Researcher: The target is a bacterial ArsR family transcriptional regulator, with this sequence: MSLAFKALSDPIRREILKKLKKRDLTPSELGLHFPISGPSLSHHLNILKTANLISADKQGQKIIYSLNTTVFYEILNNFLEGFK

The starting binder is an antibody Fv: VH: EVQLVESGAEVKKPGASVKVSCKASGYNFDDFGMHWVRQAPGQRLEWMGWIGDFAGYTKYSQKFQDRVTITRDTSASTAYMELSSLRSEDTAIYYCAREGLSGRPRRGYSDDDLFDYWGQGTLVTVSS VL: QSALTQPASVSGSPGQSITISCTGTSSDIGSLEYISWFQQHPGKAPKLMLYDASNRASGVSSRFSGSKSGNTASLTISGLQAEDEADYYCSSDKGGPKRVFGGGTKLTVL

This is the structural model for those sequences.
Amino acid sequence: MSLAFKALSDPIRREILKKLKKRDLTPSELGLHFPISGPSLSHHLNILKTANLISADKQGQKIIYSLNTTVFYEILNNFLEGFK
Amino acid sequence: EVQLVESGAEVKKPGASVKVSCKASGYNFDDFGMHWVRQAPGQRLEWMGWIGDFAGYTKYSQKFQDRVTITRDTSASTAYMELSSLRSEDTAIYYCAREGLSGRPRRGYSDDDLFDYWGQGTLVTVSS
Amino acid sequence: QSALTQPASVSGSPGQSITISCTGTSSDIGSLEYISWFQQHPGKAPKLMLYDASNRASGVSSRFSGSKSGNTASLTISGLQAEDEADYYCSSDKGGPKRVFGGGTKLTVL
């Protein structure tokens, strides 16, 4: 919960997750949409990956990120249950 | 079906402003960016700027950054481009274009989100 | 000038194949992985033909194909038809949410 809460606290990271809900994306594909540097994007992706919200799949020279859908909804459901 | 419908043609005098609207339908407007591109008669396509789906973030061409404002109203599914201090060389057709998404669609999702779609264009004529 | 360079015009006869090139000149246009191709008939809005260098948009004839090699992307039209006569633009969004257009190529069908 603490790692997940930290990961979800940033609006850029929430938008990254929204984009990965529908599409698997490389860092460069994600970066086209955000006014941040490559290192800054990598930092956000590492935070999301450490929280297990996203996975990296190396395909040749590319890294493709995907949403960990089961983990994502489990984290959201546990968070929402905290307010019931 | 994705559609972008732009406002009607306009005739303006030098020094005036014009605001072109682009009403979107057939997709989730909030999830996509919008480009504005113009084309003077007989000339090539010229990128003016973009508004993203994240926090109303905008980027402008260096050429236009002092005169262009791009906005959107998500509740009306409408994007806007306003160009001020018009000159005769601003006579052009102004297009909105939905940014196609990149990447690989997840299973159960495919196709239409990858495509760019263009409005029909708005002719703006600037003459004395 | 980090523009995409296209030939000003190409021509072909009905039934032949033609190729239109699109060359990036710098790191701005590096991989050309995200090149799109647009067709524009006179008085009409551009229409997406290809995206991501080689993928056809929905409803686009298989006569249209794309490829890339190094700093050059190519649009090939096989079985050339009169209705293919139009202007063709390549475009890239490398370098952030910014769209770079080539100068356009006028295709004439003779």
């Amino acid at each position: 919960m603490s790692l997940a809460f930290k990961a979800l606290s940033d609006p850029i990271r929430r938008e990254i997750l929204k984009k990965l809900k529908k599409r698997d994306l490389t860092p460069s594909e994600l970066g086209l949409h955000f006014p941040i540097s490559g290192p800054s994007l990598s930092h956000h992706l590492n935070i999301l990956k450490t929280a297990n919200l996203i996975s990296a799949d190396k395909q040749g020279q590319k890294i493709i990120y995907s949403l960990n859908t089961t983990v994502f909804y489990e984290i959201l459901n546990n968070f929402l249950e905290g307010f019931k | 079906e994705v559609q972008l419908v732009e406002s009607g043609a306009e005739v303006k005098k030098p020094g005036a402003s014009v605001k072109v609207s682009c009403k979107a339908s057939g997709y989730n407007f909030d999830d996509f960016g919008m480009h504005w591109v113009r084309q003077a008669p007989g000339q090539r396509l010229e990128w003016m700027g973009w508004i993203g789906d994240f926090a109303g973030y905008t980027k402008y061409s260096q050429k236009f950054q002092d005169r262009v404002t791009i906005t959107r109203d998500t509740s009306a599914s409408t994007a806007y481009m306003e160009l001020s201090s018009l000159r005769s060389e601003d006579t052009a057709i102004y297009y909105c274009a939905r940014e196609g998404l990149s990447g690989r669609p997840r299973r159960g999702y495919s196709d239409d989100d990858l495509f760019d779609y263009w409005g029909q264009g708005t002719l703006v004529t600037v003459s004395s | 000038q980090s523009a995409l360079t296209q030939p000003a015009s190409v021509s072909g006869s009905p039934g032949q194949s033609i190729t239109i090139s699109c060359t990036g000149t710098s790191s701005d246009i590096g991989s050309l992985e995200y090149i799109s191709w647009f067709q524009q008939h006179p008085g009409k809005a551009p229409k997406l033909m290809l995206y991501d260098a080689s993928n056809r948009a929905s409803g686009v004839s298989s006569r249209f194909s794309g490829s890339k090699s190094g700093n050059t992307a190519s649009l090939t039209i096989s079985g050339l038809q009169a209705e293919d006569e139009a202007d063709y633009y390549c475009s890239s969004d490398k370098g952030g949410p910014k769209r770079v257009f080539g100068g356009g190529t006028k295709l004439t069908v003779l």

Where do they meet?

Modeller: Every complex here is a computed model, so every outcome is a prediction rather than a measurement. With each chain numbered sequentially, VH CDR-H3 lies along target Lys21 to Asp24 and reaches Glu29. VH CDR-H2 meets the target helix bearing Glu15 and Lys19, plus Phe34 and Pro35. VL touches target Glu29 and Lys62.

Researcher: What do VH F54K and VL G95P do?

Modeller: The variant ranks better and becomes the parent. VH Phe54 rests against target Pro11, Ile12, Glu15 and Phe34, whereas lysine finds no lasting partner. VL Gly95 only grazes target Leu32, while proline sits against Ser28 and Gly31 and may stiffen its own loop. VH Trp50 also gains target His33, though VL Glu33 loses its salt bridge to target Lys62. Neither mutation can be credited alone.

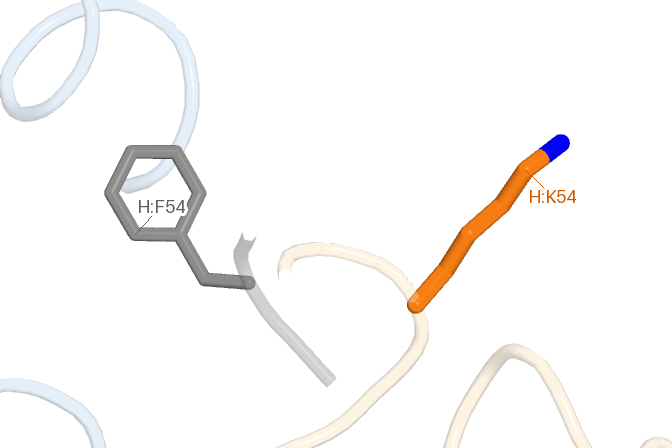
VH F54K, old side chain gray and new orange, with the old binder overlaid on the new pose and no target residue (blue in other close-ups) near enough to draw. Each close-up shows one of several predicted models, with close polar atoms joined by dashes; the text counts only contacts that most of the models share.

Researcher: And VH R104I with VL K94L?

Modeller: The pair is predicted to be beneficial and is carried forward. VH Ile104 gives up arginine's salt bridge to target Glu29 and its contact with Ile64, but keeps the backbone-to-backbone hydrogen bond with Asp24. VL residue 94 skims target Leu32 either way. The arginine seems dispensable, but these contacts do not explain the gain.

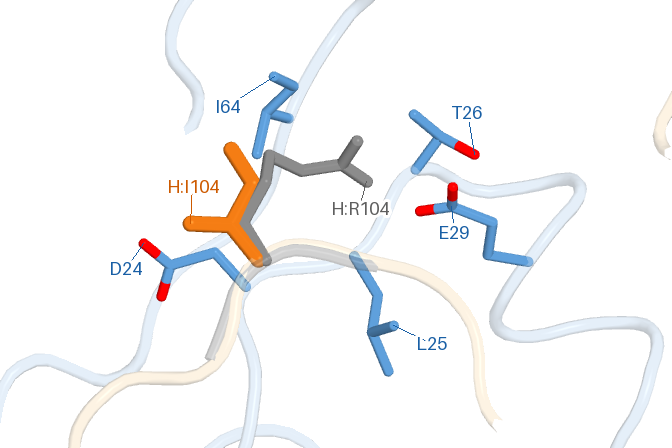
VH R104I near target Asp24, Glu29 and Ile64.

Researcher: How about VH K54N and VL D93E?

Modeller: That variant ranks far worse. Neither residue at VH 54 holds a target contact, and either acid at VL 93 just brushes target Leu32. The interface offers no clear cause.

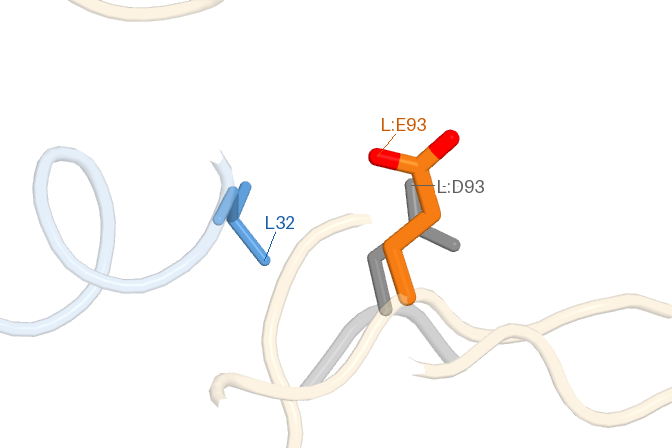
VL D93E beside target Leu32.

Researcher: What comes of VH I104Y with VL D93I?

Modeller: They are predicted to be highly damaging. VH Tyr104 keeps the backbone bond and adds packing against target Asp24 and Ile64, while VL Ile93 closes onto target Leu32. However, VL Pro95 leaves target Ser28 and Gly31, and VL Pro97 leaves target Pro35. The added packing may come at the cost of how CDR-L3 sits.

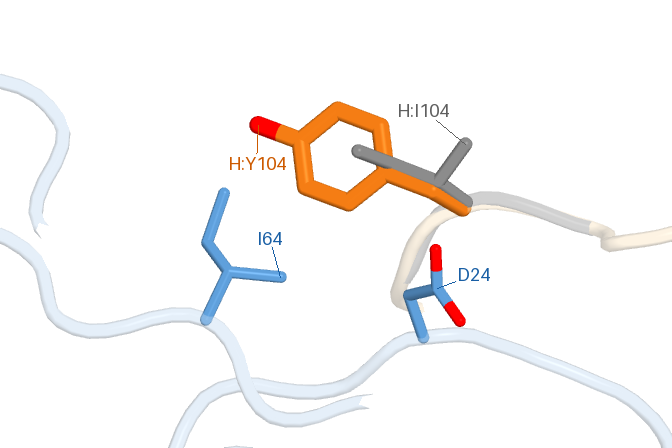
VH I104Y with target Asp24 and Ile64.

Researcher: And VH P105R plus VL L94F?

Modeller: This ranks far below the parent. There, VH Pro105 leans on target Arg23 and VL Leu94 hardly reaches target Leu32. The variant cannot be placed reliably, so its contacts are unknown. Repulsion from the basic target patch and crowding by phenylalanine are only possibilities.

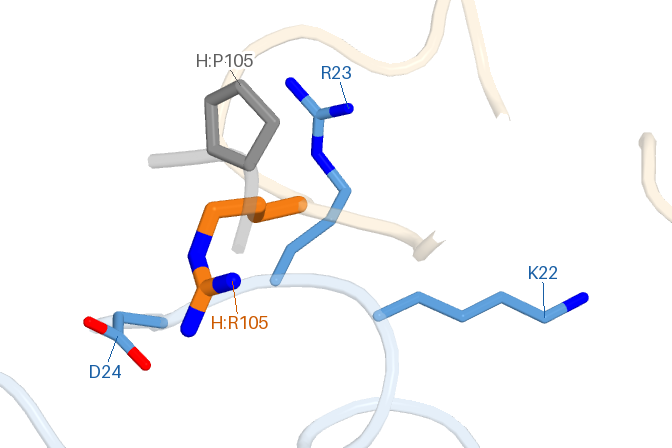
VH P105R overlaid on the parent's pose, by target Lys22, Arg23 and Asp24.

Researcher: What about VH E99Q and VH S102R?

Modeller: Together they are predicted to be advantageous, making this the new parent. VH Glu99 only grazes target His33, but glutamine, whose amide can donate a hydrogen bond, bonds to the backbone of target Leu32. VH Arg102 keeps serine's backbone bond to target Arg23 and its packing on Glu29. Both changes make the loop more positive, which may suit that nearby glutamate, but their effects are not separated.

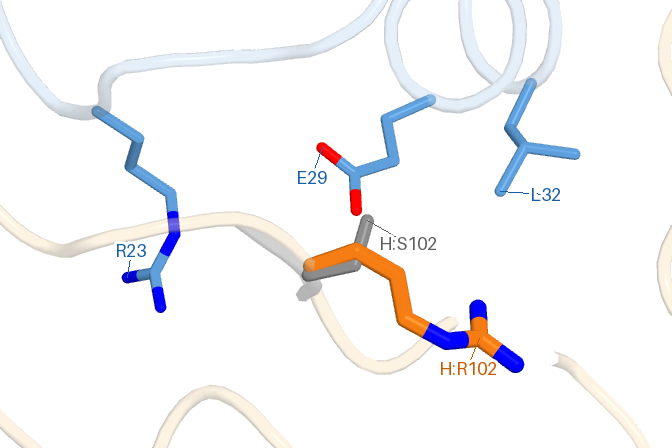
VH S102R among target Arg23, Glu29 and Leu32.

Researcher: How do VH D116E and VL Y34F fare?

Modeller: They are predicted to be neutral, so the parent stays. VH residue 116 has no stable target contact in either form. Without the hydroxyl, VL residue 34 loses its hydrogen bond to target Glu29, but its ring now meets Ser28 and Leu32 as well as Glu29. Broader packing may offset the missing bond.

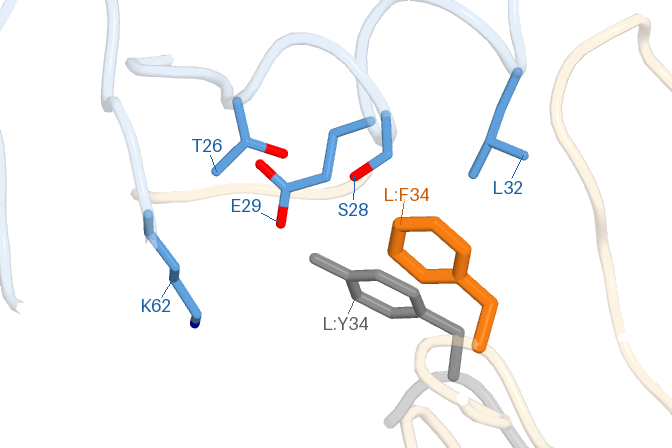
VL Y34F with target Ser28, Glu29 and Leu32.

Researcher: What if VL D93E is paired with VH G100L?

Modeller: The variant ranks about the same and is not kept. VH residue 100 still has no settled partner, and VL Glu93 lies against target Leu32 as aspartate does in this parent. That casts suspicion on VH K54N for the earlier drop, although both the parent and the accompanying mutation differ.

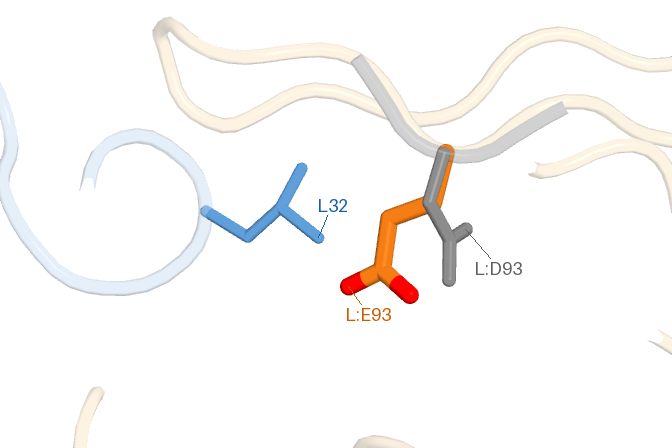
VL D93E and target Leu32.

Researcher: And VH P105K with VH L114I?

Modeller: These are predicted to be tolerated, with no gain to carry forward. VH Lys105 trades proline's packing on target Arg23 for glancing contact with Lys22 and Arg23, while VH residue 114 remains marginal. VH Arg106 loses its bond to target Thr69. Since lysine is accepted here, positive charge alone is a poor explanation for the result with VH P105R.

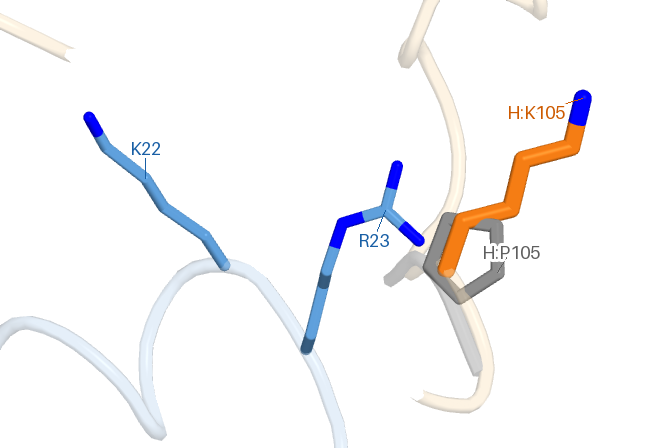
VH P105K beside target Lys22 and Arg23.

Researcher: What happens with VH A55R and VL P97S?

Modeller: The combination is predicted to be strongly deleterious. In the parent, VH Ala55 fits against target Glu15, and VL Pro97 against target Leu32 and Pro35. No trustworthy pose emerges for the variant. Arginine may be too bulky, or serine may sacrifice the proline ring's packing and rigidity.

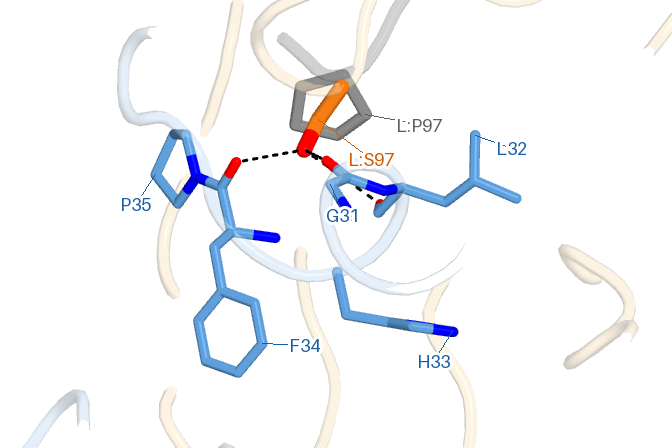
VL P97S with the target stretch from Gly31 to Pro35.

Researcher: And VL P95D with VL G96S?

Modeller: They rank much worse. VL Asp95 loses proline's hold on target Ser28 and Gly31. VL Ser96 still bonds to the backbone of target Gly31, but glycine's backbone-to-backbone pairing is gone, and VL Pro97 comes off target Leu32. The Pro-Gly-Pro stretch probably supplies a shape that fits this helix end.

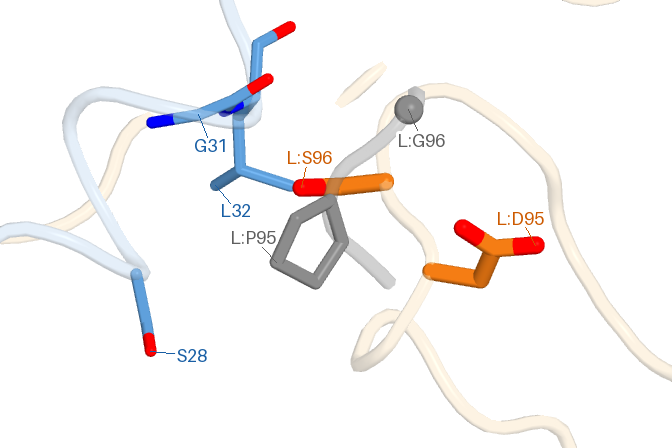
VL P95D and G96S near target Ser28, Gly31 and Leu32.

Researcher: What is the effect of VH R102N and VH R106W?

Modeller: It is predicted to be severely damaging. In the parent, VH Arg102 engages target Arg23 and Glu29. VH Arg106 runs along target Lys21 to Arg23, pairs backbones with Lys22, forms a salt bridge with Asp24 and hydrogen-bonds to Thr69. Tryptophan cannot supply that salt bridge, a plausible cause, but the variant's placement is uncertain and the asparagine may contribute.

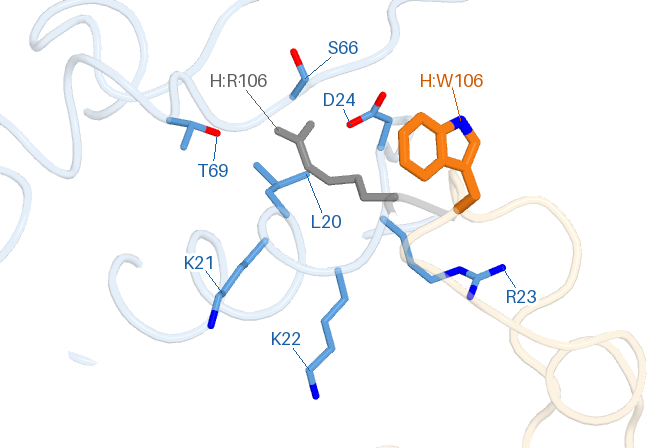
VH R106W overlaid on the parent's pose, near target Lys21 to Asp24 and Thr69.

Researcher: How about VH D53N with VL D93Y?

Modeller: The variant ranks far worse, and the model settles on no dependable arrangement. In the parent, VH Asp53 forms a salt bridge with target Lys19 despite lying near Glu15, and VL Asp93 touches target Leu32. Losing the bridge may outweigh any relief from repulsion, or tyrosine may crowd CDR-L3.

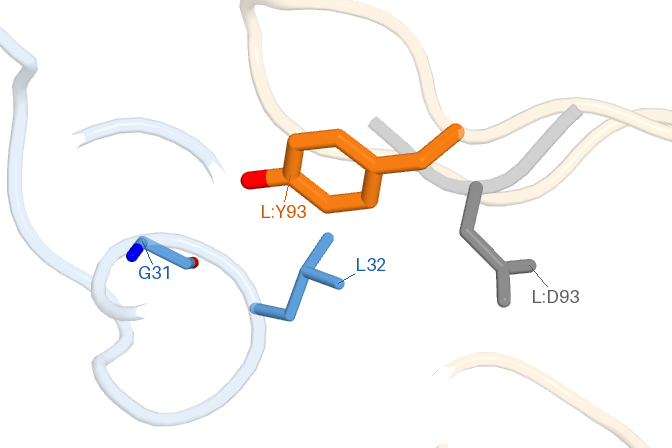
VL D93Y overlaid on the parent's pose, with target Gly31 and Leu32.

Researcher: And VH L101V with VH I104L?

Modeller: These are predicted to be markedly deleterious. VH Val101 retains target Arg23 and adds His33, and VH Leu104 retains the backbone bond to target Asp24. The losses fall on their neighbours: VH Arg102 no longer bonds to target Arg23, VH Pro105 stops packing there, and VH Arg106 loses target Thr69. Even modest changes in size and branching appear able to shift this loop.

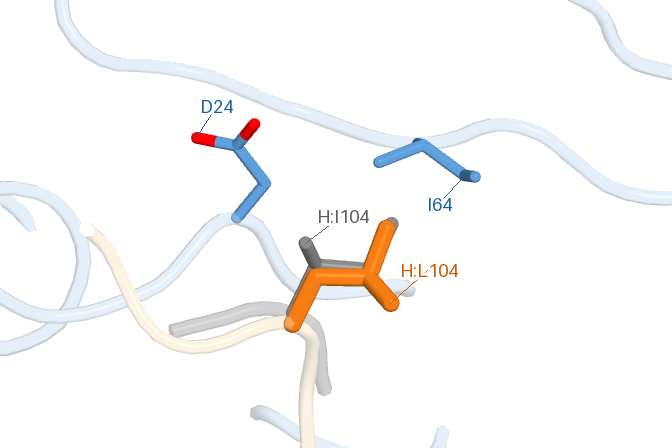
VH I104L with target Asp24 and Ile64.

Researcher: What do VH A55L and VH Y57K give?

Modeller: A variant that ranks worse. VH Leu55 extends alanine's contact with target Glu15 to Pro11 and Ile12, while VH Lys57 keeps target Pro35 but loses tyrosine's contact with Phe34. VL Tyr34 also loses its bond to target Glu29, and VL Pro95 its packing. The extra hydrophobic contact apparently fails to repay these losses.

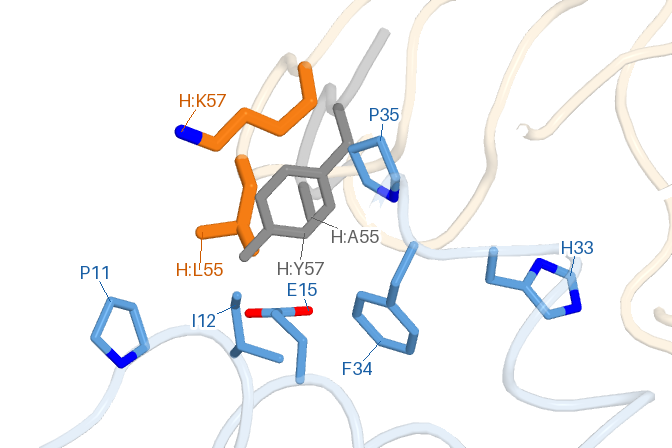
VH A55L and Y57K near target Pro11, Ile12, Glu15, Phe34 and Pro35.

Researcher: Which design is best overall?

Modeller: The one with VH F54K, E99Q, S102R and R104I, plus VL K94L and G95P. It ranks far better than the start, and its interface is predicted with confidence.

Its sequence is: VH: EVQLVESGAEVKKPGASVKVSCKASGYNFDDFGMHWVRQAPGQRLEWMGWIGDKAGYTKYSQKFQDRVTITRDTSASTAYMELSSLRSEDTAIYYCARQGLRGIPRRGYSDDDLFDYWGQGTLVTVSS VL: QSALTQPASVSGSPGQSITISCTGTSSDIGSLEYISWFQQHPGKAPKLMLYDASNRASGVSSRFSGSKSGNTASLTISGLQAEDEADYYCSSDLPGPKRVFGGGTKLTVL

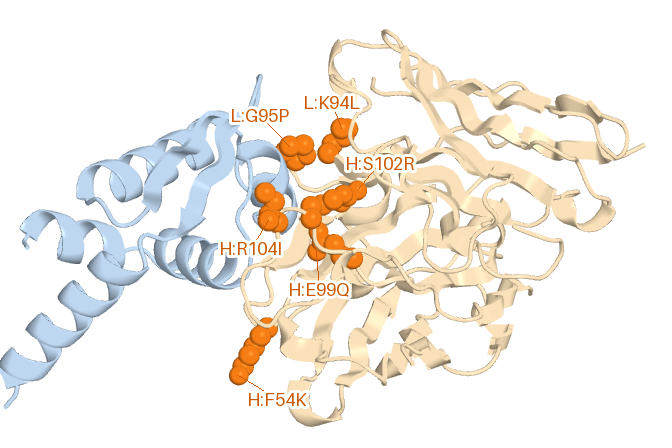
The whole final complex, target pale blue and binder pale orange, with side chains that differ from the start as orange spheres.

Researcher: So what does this target want from a binder?

Modeller: The predictions favor a CDR-H3 that pairs backbones with target Lys22 and Asp24, with VH Arg106 supplying a salt bridge. The preferred loop has a hydrogen-bond donor at VH 99, arginine at 102, and aliphatic Leu101 and Ile104. Acidic VH Asp31, Asp53 and Asp113 answer target Lys22, Lys19 and Arg23, respectively.

Along target Ser28 to Pro35, they favor rings and a well-shaped turn: VH Trp50 and Tyr57, an aromatic at VL 34, and VL Pro95-Gly96-Pro97. They also favor keeping VH Lys54, despite its lack of lasting contacts, a small residue at VH 55 and an acid at VL 93.

Because the mutations come in pairs, these individual preferences are inferences. The changes to avoid appear to be those that remove the salt bridges of VH Arg106 or Asp53, reshape the CDR-L3 turn, or add local packing while pulling neighbouring residues off the target.